# Shaping a minibinder for a Dickeya DNA methyltransferase

The target is methylated-DNA--protein-cysteine methyltransferase from Dickeya, a DNA repair protein. The binding site combines loops and a strand near the start of its chain with a helix much further along.

Target sequence: MATQQLDCPDSFPWRYADVTAADGCVTSVLFSNEQKPTRPDAVTQACCQQLQAYFAGQRTTFDLPLHQDATPFRRQVYARLLDIGYGVTRTYQQIAAAVGNPNGSRAVGMASSKNQISIIVPCHRVIATSGALTGYAGGLATKQWLLEHERRYAVSTATMSATIGAGADADAAPAGNRPL

Starting minibinder, 63 residues: MSEKEKEIIKKMIKEAKAYVKRVEEAKKNYKGKDPKTLKLIISELKQPHMERMKYLLKKLEAQ

In silico complex, binder last:
């Protein structure tokens, strides 16, 4: 079993992200405030590298082998969570429907709360139909931070992509203030 | 005061400033309308901050 800690940004509610790997897979990403003895390997190093880039707003997806023990239902939920794009949210009801159990939004919430691989398996991207932040293993402050982080950088990325794809719209966009 | 003590004090000051910023950002970024939920979010920031400060104080006292 390999372990490594990544320093979180000062604005993040937690000091460290604690990465655990076994059998060539990331098995947990959890948050803590205490420095711990670690035993890193190539998998924990790659995970910490990608998480560091995520916190810097430079990475929106992860390329890491993942494994966490889960019931068949929880595995289906986590697979559907992985389908939720950066800066996008889904409701618990939408995930329940996607796993073939449209009346199971409470079960989805419970499965989400048992997620061991924070950020990378993006349970923070699931919210109530009302838009309310409910339940998160790392706390509501952490969930809000992650959602706002992704919103901020997704808007910037979408603006950059639209400008490149539009091409001709550059004159309208650079309000370079040719007009007042 | 030793260099180790100065370094610990700098970390305590940095943590205090960071805590204030975390609270300010939590208020700014709260999209809901329920003041009880916002209060809960802010209260969740207090315990990790207090744990960090307690740890640093213990290190300072051990010097």

Every structure and binding outcome here is computed, not measured in a laboratory. Each design mutates the parent sequence, meaning the best binder so far, and is compared with it.

## The target's loops and the start of its helix

Is the K14R and I41T variant predicted to strengthen or weaken binding? It is predicted to weaken it greatly. In the parent sequence, K14 on the first helix forms a salt bridge with target D10, and I41 on the second rests against target L140 and A141. The variant has no reliable bound position, so contacts cannot show which mutation is responsible. Neither is kept.

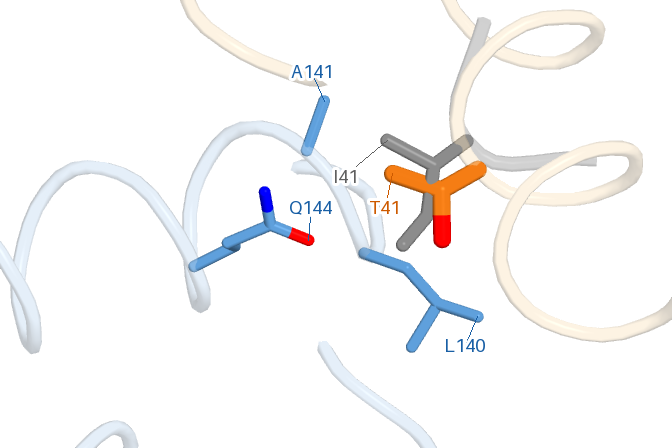
I41T beside target L140, A141 and Q144, with the old side chain gray, the new one orange and target residues blue. These views use one predicted model apiece and draw its polar contacts as dashes; a bond that most other predictions lack is treated as absent in the text.

Do K14Y and P48H strengthen the binder's hold on the target? Yes, predicted binding strengthens, and both are carried forward. Y14 gives up the salt bridge and finds no steady partner. On the second helix, P48 only grazes target P13 and N33, whereas H48 lies against P13 and W14 and hydrogen-bonds to N33. Binder Y55 also meets target E34, while binder R22 loses its bond to the target F12 backbone. Histidine's added contacts may explain the gain, but the mutations are not tested separately.

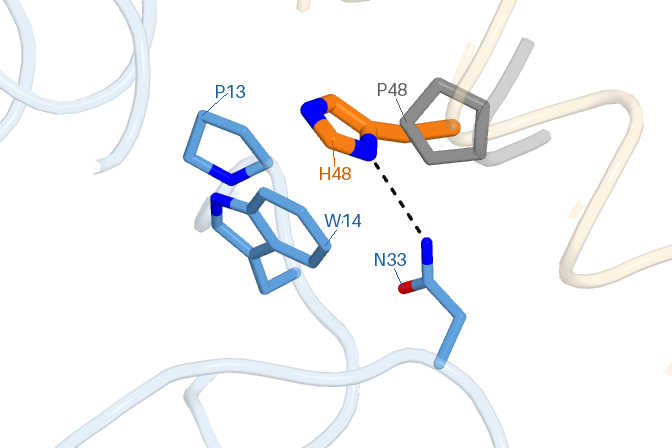
P48H beside target P13, W14 and N33.

What is the expected binding outcome of H48N? Probably improved binding, so N48 enters the parent sequence. Asparagine keeps histidine's contacts with target P13, W14 and N33 and adds a hydrogen bond to the P13 backbone. Its compact amide, both a donor and an acceptor, may fit better between these loops.

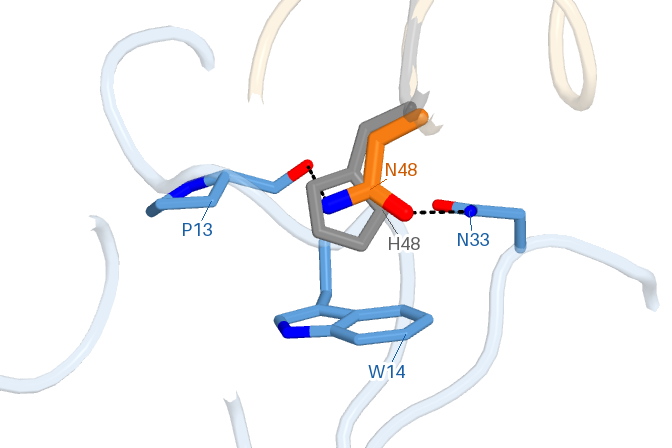
H48N with target P13, W14 and N33.

What is the net effect of E44S on binding? A large predicted loss. Binder E44, on the second helix, fits against target G139 and L140 and hydrogen-bonds to the backbone of L140 and A141. These begin a helix, where exposed backbone NH groups generally welcome a negative charge. Short, neutral serine probably cannot fill that role, and the variant cannot be placed reliably on the target. E44 stays.

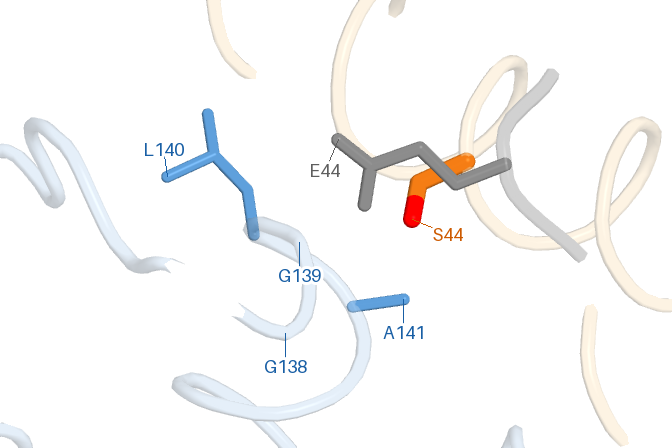
E44S beside target G138, G139, L140 and A141.

## Along the binder's two helices

Does E25Y improve recognition of the target? No, predicted recognition worsens sharply, and the mutation is dropped. E25, on the binder's first helix, only brushes target R152, while tyrosine reaches S11, W145 and E148. That helix gains other contacts, including a salt bridge from K21 to target D10. On the second helix, however, N48 loses its packing against target P13 and W14, and E51 its bond to target N33. One helix may be gaining at the other's expense.

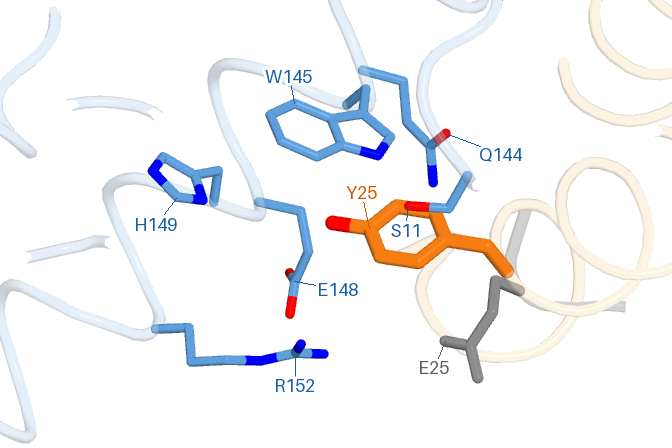
E25Y among target S11, W145, E148 and R152.

Are Y14R and I41N together predicted to strengthen or weaken binding? They are predicted to weaken it greatly, so the parent sequence stands. Binder Y14, which in the current parent touches and hydrogen-bonds to target D10, gives way to an arginine that forms a salt bridge there. Binder N41 still touches target L140 and A141 and adds a bond to the A141 backbone, but the backbone of binder A26 loses its bond to target Q144. This design alone cannot apportion the loss.

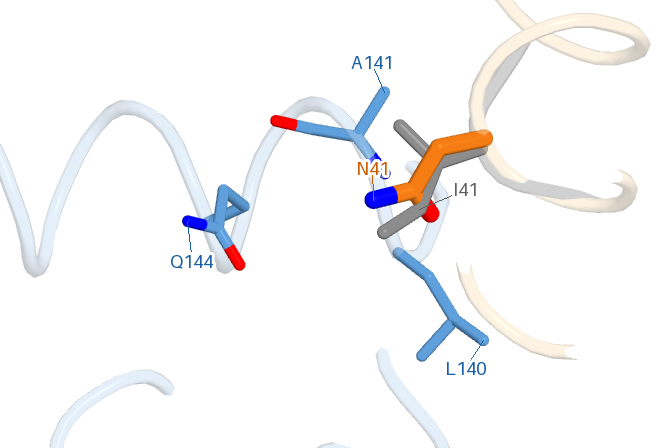
I41N beside target L140, A141 and Q144.

Does Y14R alone strengthen the binder's hold? Yes, predicted binding is much stronger, and R14 is carried forward. A salt bridge replaces tyrosine's neutral hydrogen bond to target D10, and the paired charges plausibly anchor this loop. Binder R22 regains its bond to the target F12 backbone, and binder Y55 touches target Q35 and bonds to its backbone.

The previous design differs from this one only by I41N, which isolates that mutation as harmful. Target L140 and A141 apparently prefer a hydrophobic neighbor to an extra hydrogen bond.

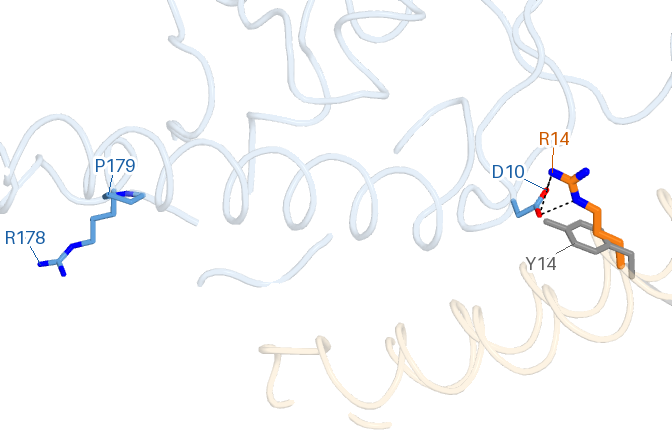
Y14R with target D10, R178 and P179.

What outcome is expected from E51L? Probably much weaker binding, so E51 remains. The binder's glutamate both touches and hydrogen-bonds to target N33, while leucine only touches it. The likely cost is leaving the target's polar amide against a side chain that cannot bond with it.

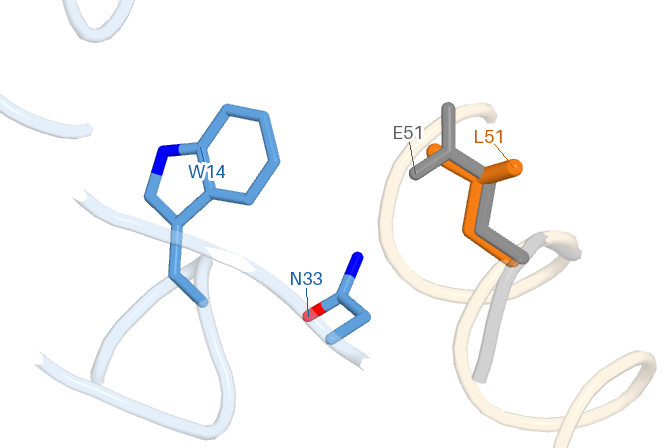
E51L beside target W14 and N33.

## Facing the target helix

What is the net effect of introducing E44M into the parent sequence? A large predicted loss in binding, and it is set aside. No dependable bound arrangement emerges. Methionine has the length that serine lacks, but no carboxylate to engage the backbone of target L140 and A141, which suggests that reach alone is insufficient.

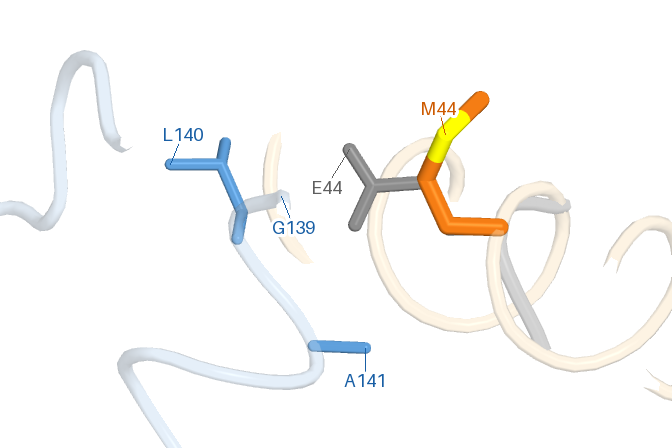
E44M, laid onto the earlier design's pose, beside target G139, L140 and A141.

Does E25D confer better recognition of the target? No, predicted recognition is about the same, and E25 is retained. The binder's glutamate barely reaches target R152, and the shorter aspartate has no lasting contact. With the charge preserved, there seems little to lose.

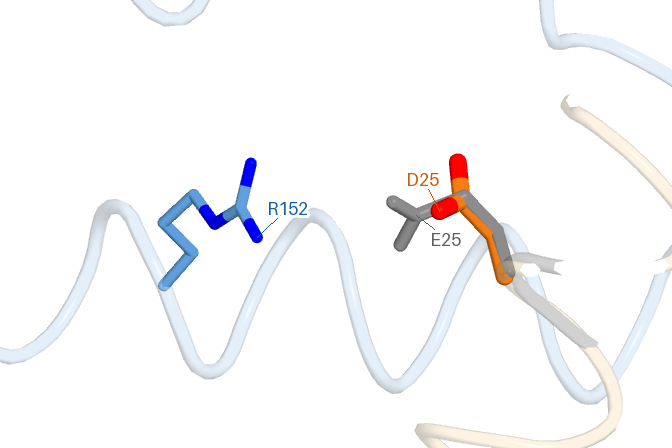
E25D near target R152.

Is E44D predicted to strengthen or weaken binding? It is predicted to weaken it, and is not adopted. Aspartate preserves the hydrogen bonds to the backbone of target L140 and A141 but loses glutamate's snug fit against G139 and L140. Binder Y55 also stops packing against target Q35. Keeping the carboxylate may explain why the loss is milder than with serine or methionine.

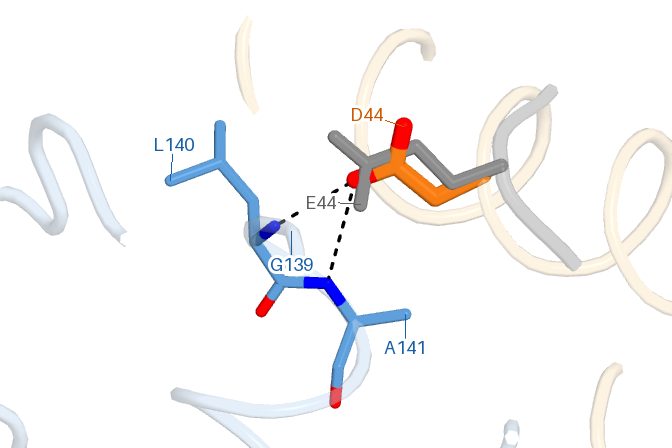
E44D with target G139, L140 and A141.

Does E44F tighten the binder's hold? No, predicted binding gets much weaker, and glutamate stays. The ring touches target P13, W14, G138, G139 and A141 but cannot make glutamate's hydrogen bonds. The binder shifts, and its L40, N48 and Y55 lose their packing against target L140, P13 and Q35, respectively. The added bulk appears to unsettle the wider interface.

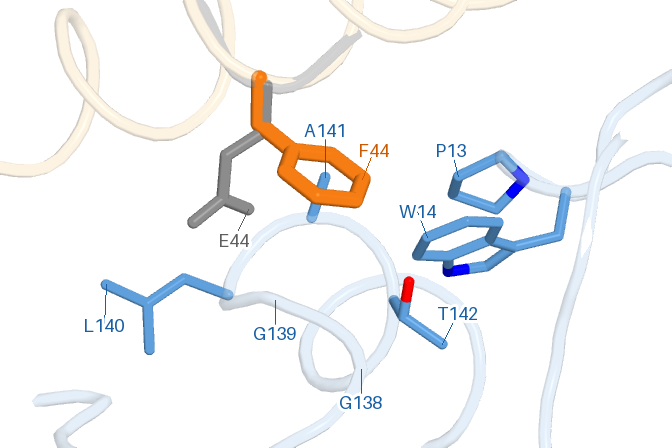
E44F among target P13, W14, G138, G139, L140 and A141.

## The target's loops and exposed backbone

What is the expected outcome of Y55P? Probably unchanged binding, and the parent sequence keeps Y55. This tyrosine, late in the binder's second helix, lies against target E34 and Q35 and bonds to the Q35 backbone. Proline makes no stable contact, and binder R52 loses its packing against target W14. The contacts do not explain this tolerance, especially as proline tends to disrupt helices; this edge may simply contribute little.

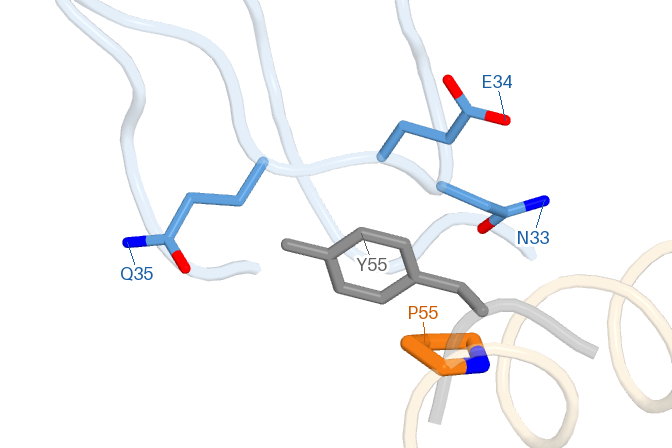
Y55P beside target N33, E34 and Q35.

What net effect does N48S have on binding? Essentially none is predicted, so N48 stays. In the current parent, it sits against target P13 and W14 and hydrogen-bonds to N33. Serine loses that packing but keeps the N33 bond and makes one to the P13 backbone. Binder R52 gains a bond to target N33, while binder R22 loses one to target F12. The gains and losses seem to cancel.

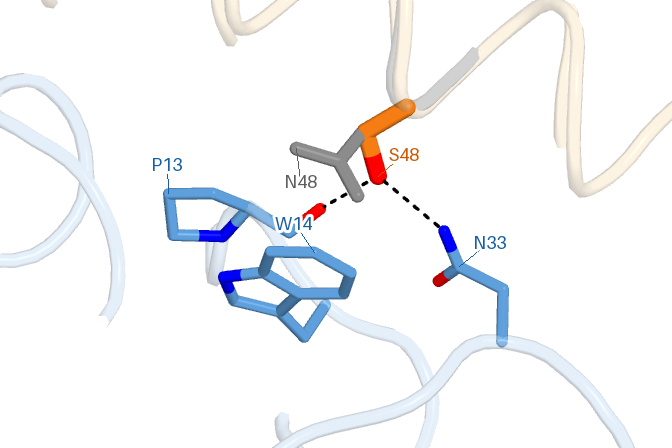
N48S with target P13, W14 and N33.

Does R22L improve recognition of the target? No, predicted recognition is far worse, and R22 is kept. From the binder's first helix, arginine touches target S11 and hydrogen-bonds to the backbone of D10 and F12. Leucine lies against S11, F12 and P13, but its side chain cannot donate hydrogen bonds. Binder N48, E51 and R52 also lose contacts, suggesting that arginine helps align the target's loops with both helices.

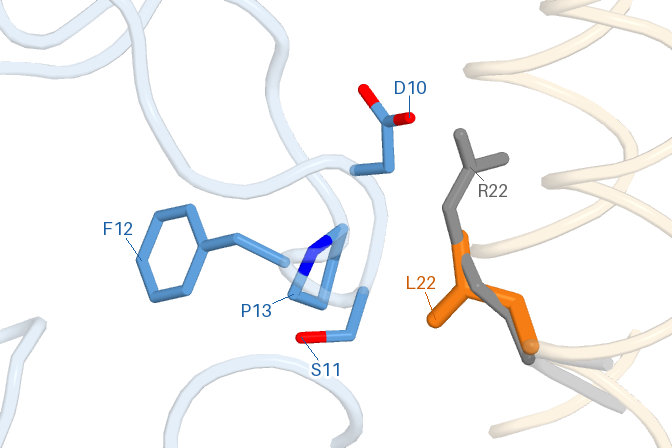
R22L beside target D10, S11, F12 and P13.

Is the E44T variant predicted to bind more strongly or more weakly? Far more weakly, so it is discarded. Threonine touches only target A141, losing glutamate's packing and its bonds to the L140 and A141 backbone. Binder Y55 also lets go of target Q35. As with serine, a short hydroxyl side chain seems a poor substitute for the carboxylate.

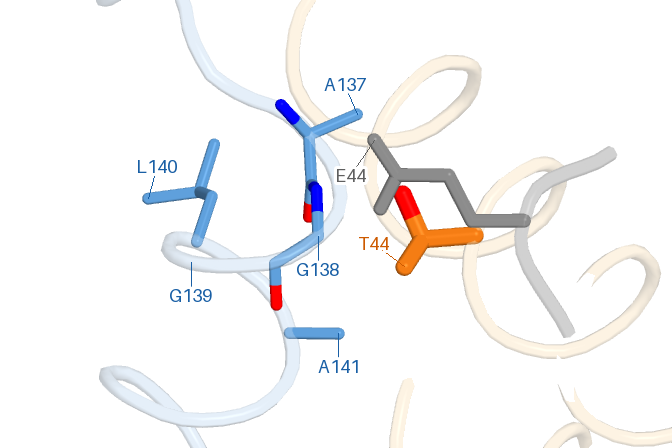
E44T beside target G139, L140 and A141.

## The whole interface

The best design overall comes from Y14R alone. It differs from the starting binder by K14R and P48N, and is predicted to bind far better, with a confidently modelled interface.

Final sequence: MSEKEKEIIKKMIREAKAYVKRVEEAKKNYKGKDPKTLKLIISELKQNHMERMKYLLKKLEAQ

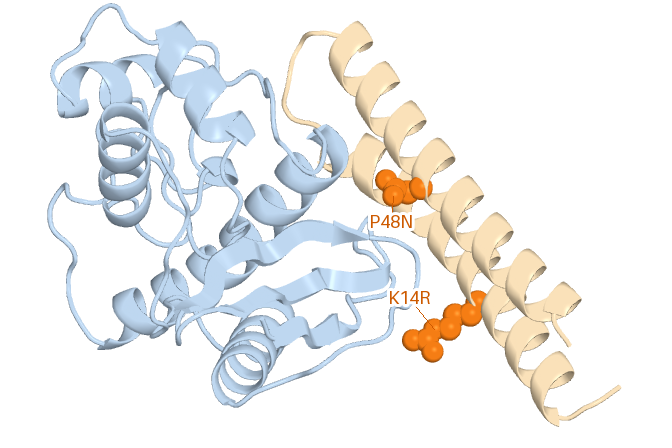
The final complex, with the target pale blue, the binder pale orange and side chains that differ from the start as orange spheres.

The predictions favor a binder that satisfies the target's exposed backbone: glutamate at binder position 44 for target L140 and A141, and arginine at 22 for target D10 and F12. They also favor arginine at binder position 14 opposite target D10, hydrophobic isoleucine at 41 against target L140 and A141, and hydrogen-bonding partners for target N33, namely asparagine or serine at binder position 48 and glutamate at 51.

Binder position 55 tolerates proline, and 25 tolerates aspartate but not tyrosine. The predictions argue against shortening or neutralizing binder E44, making position 41 polar, or trading the hydrogen bonds at 22, 44 and 51 for hydrophobic contact, even when the new side chain touches more of the target.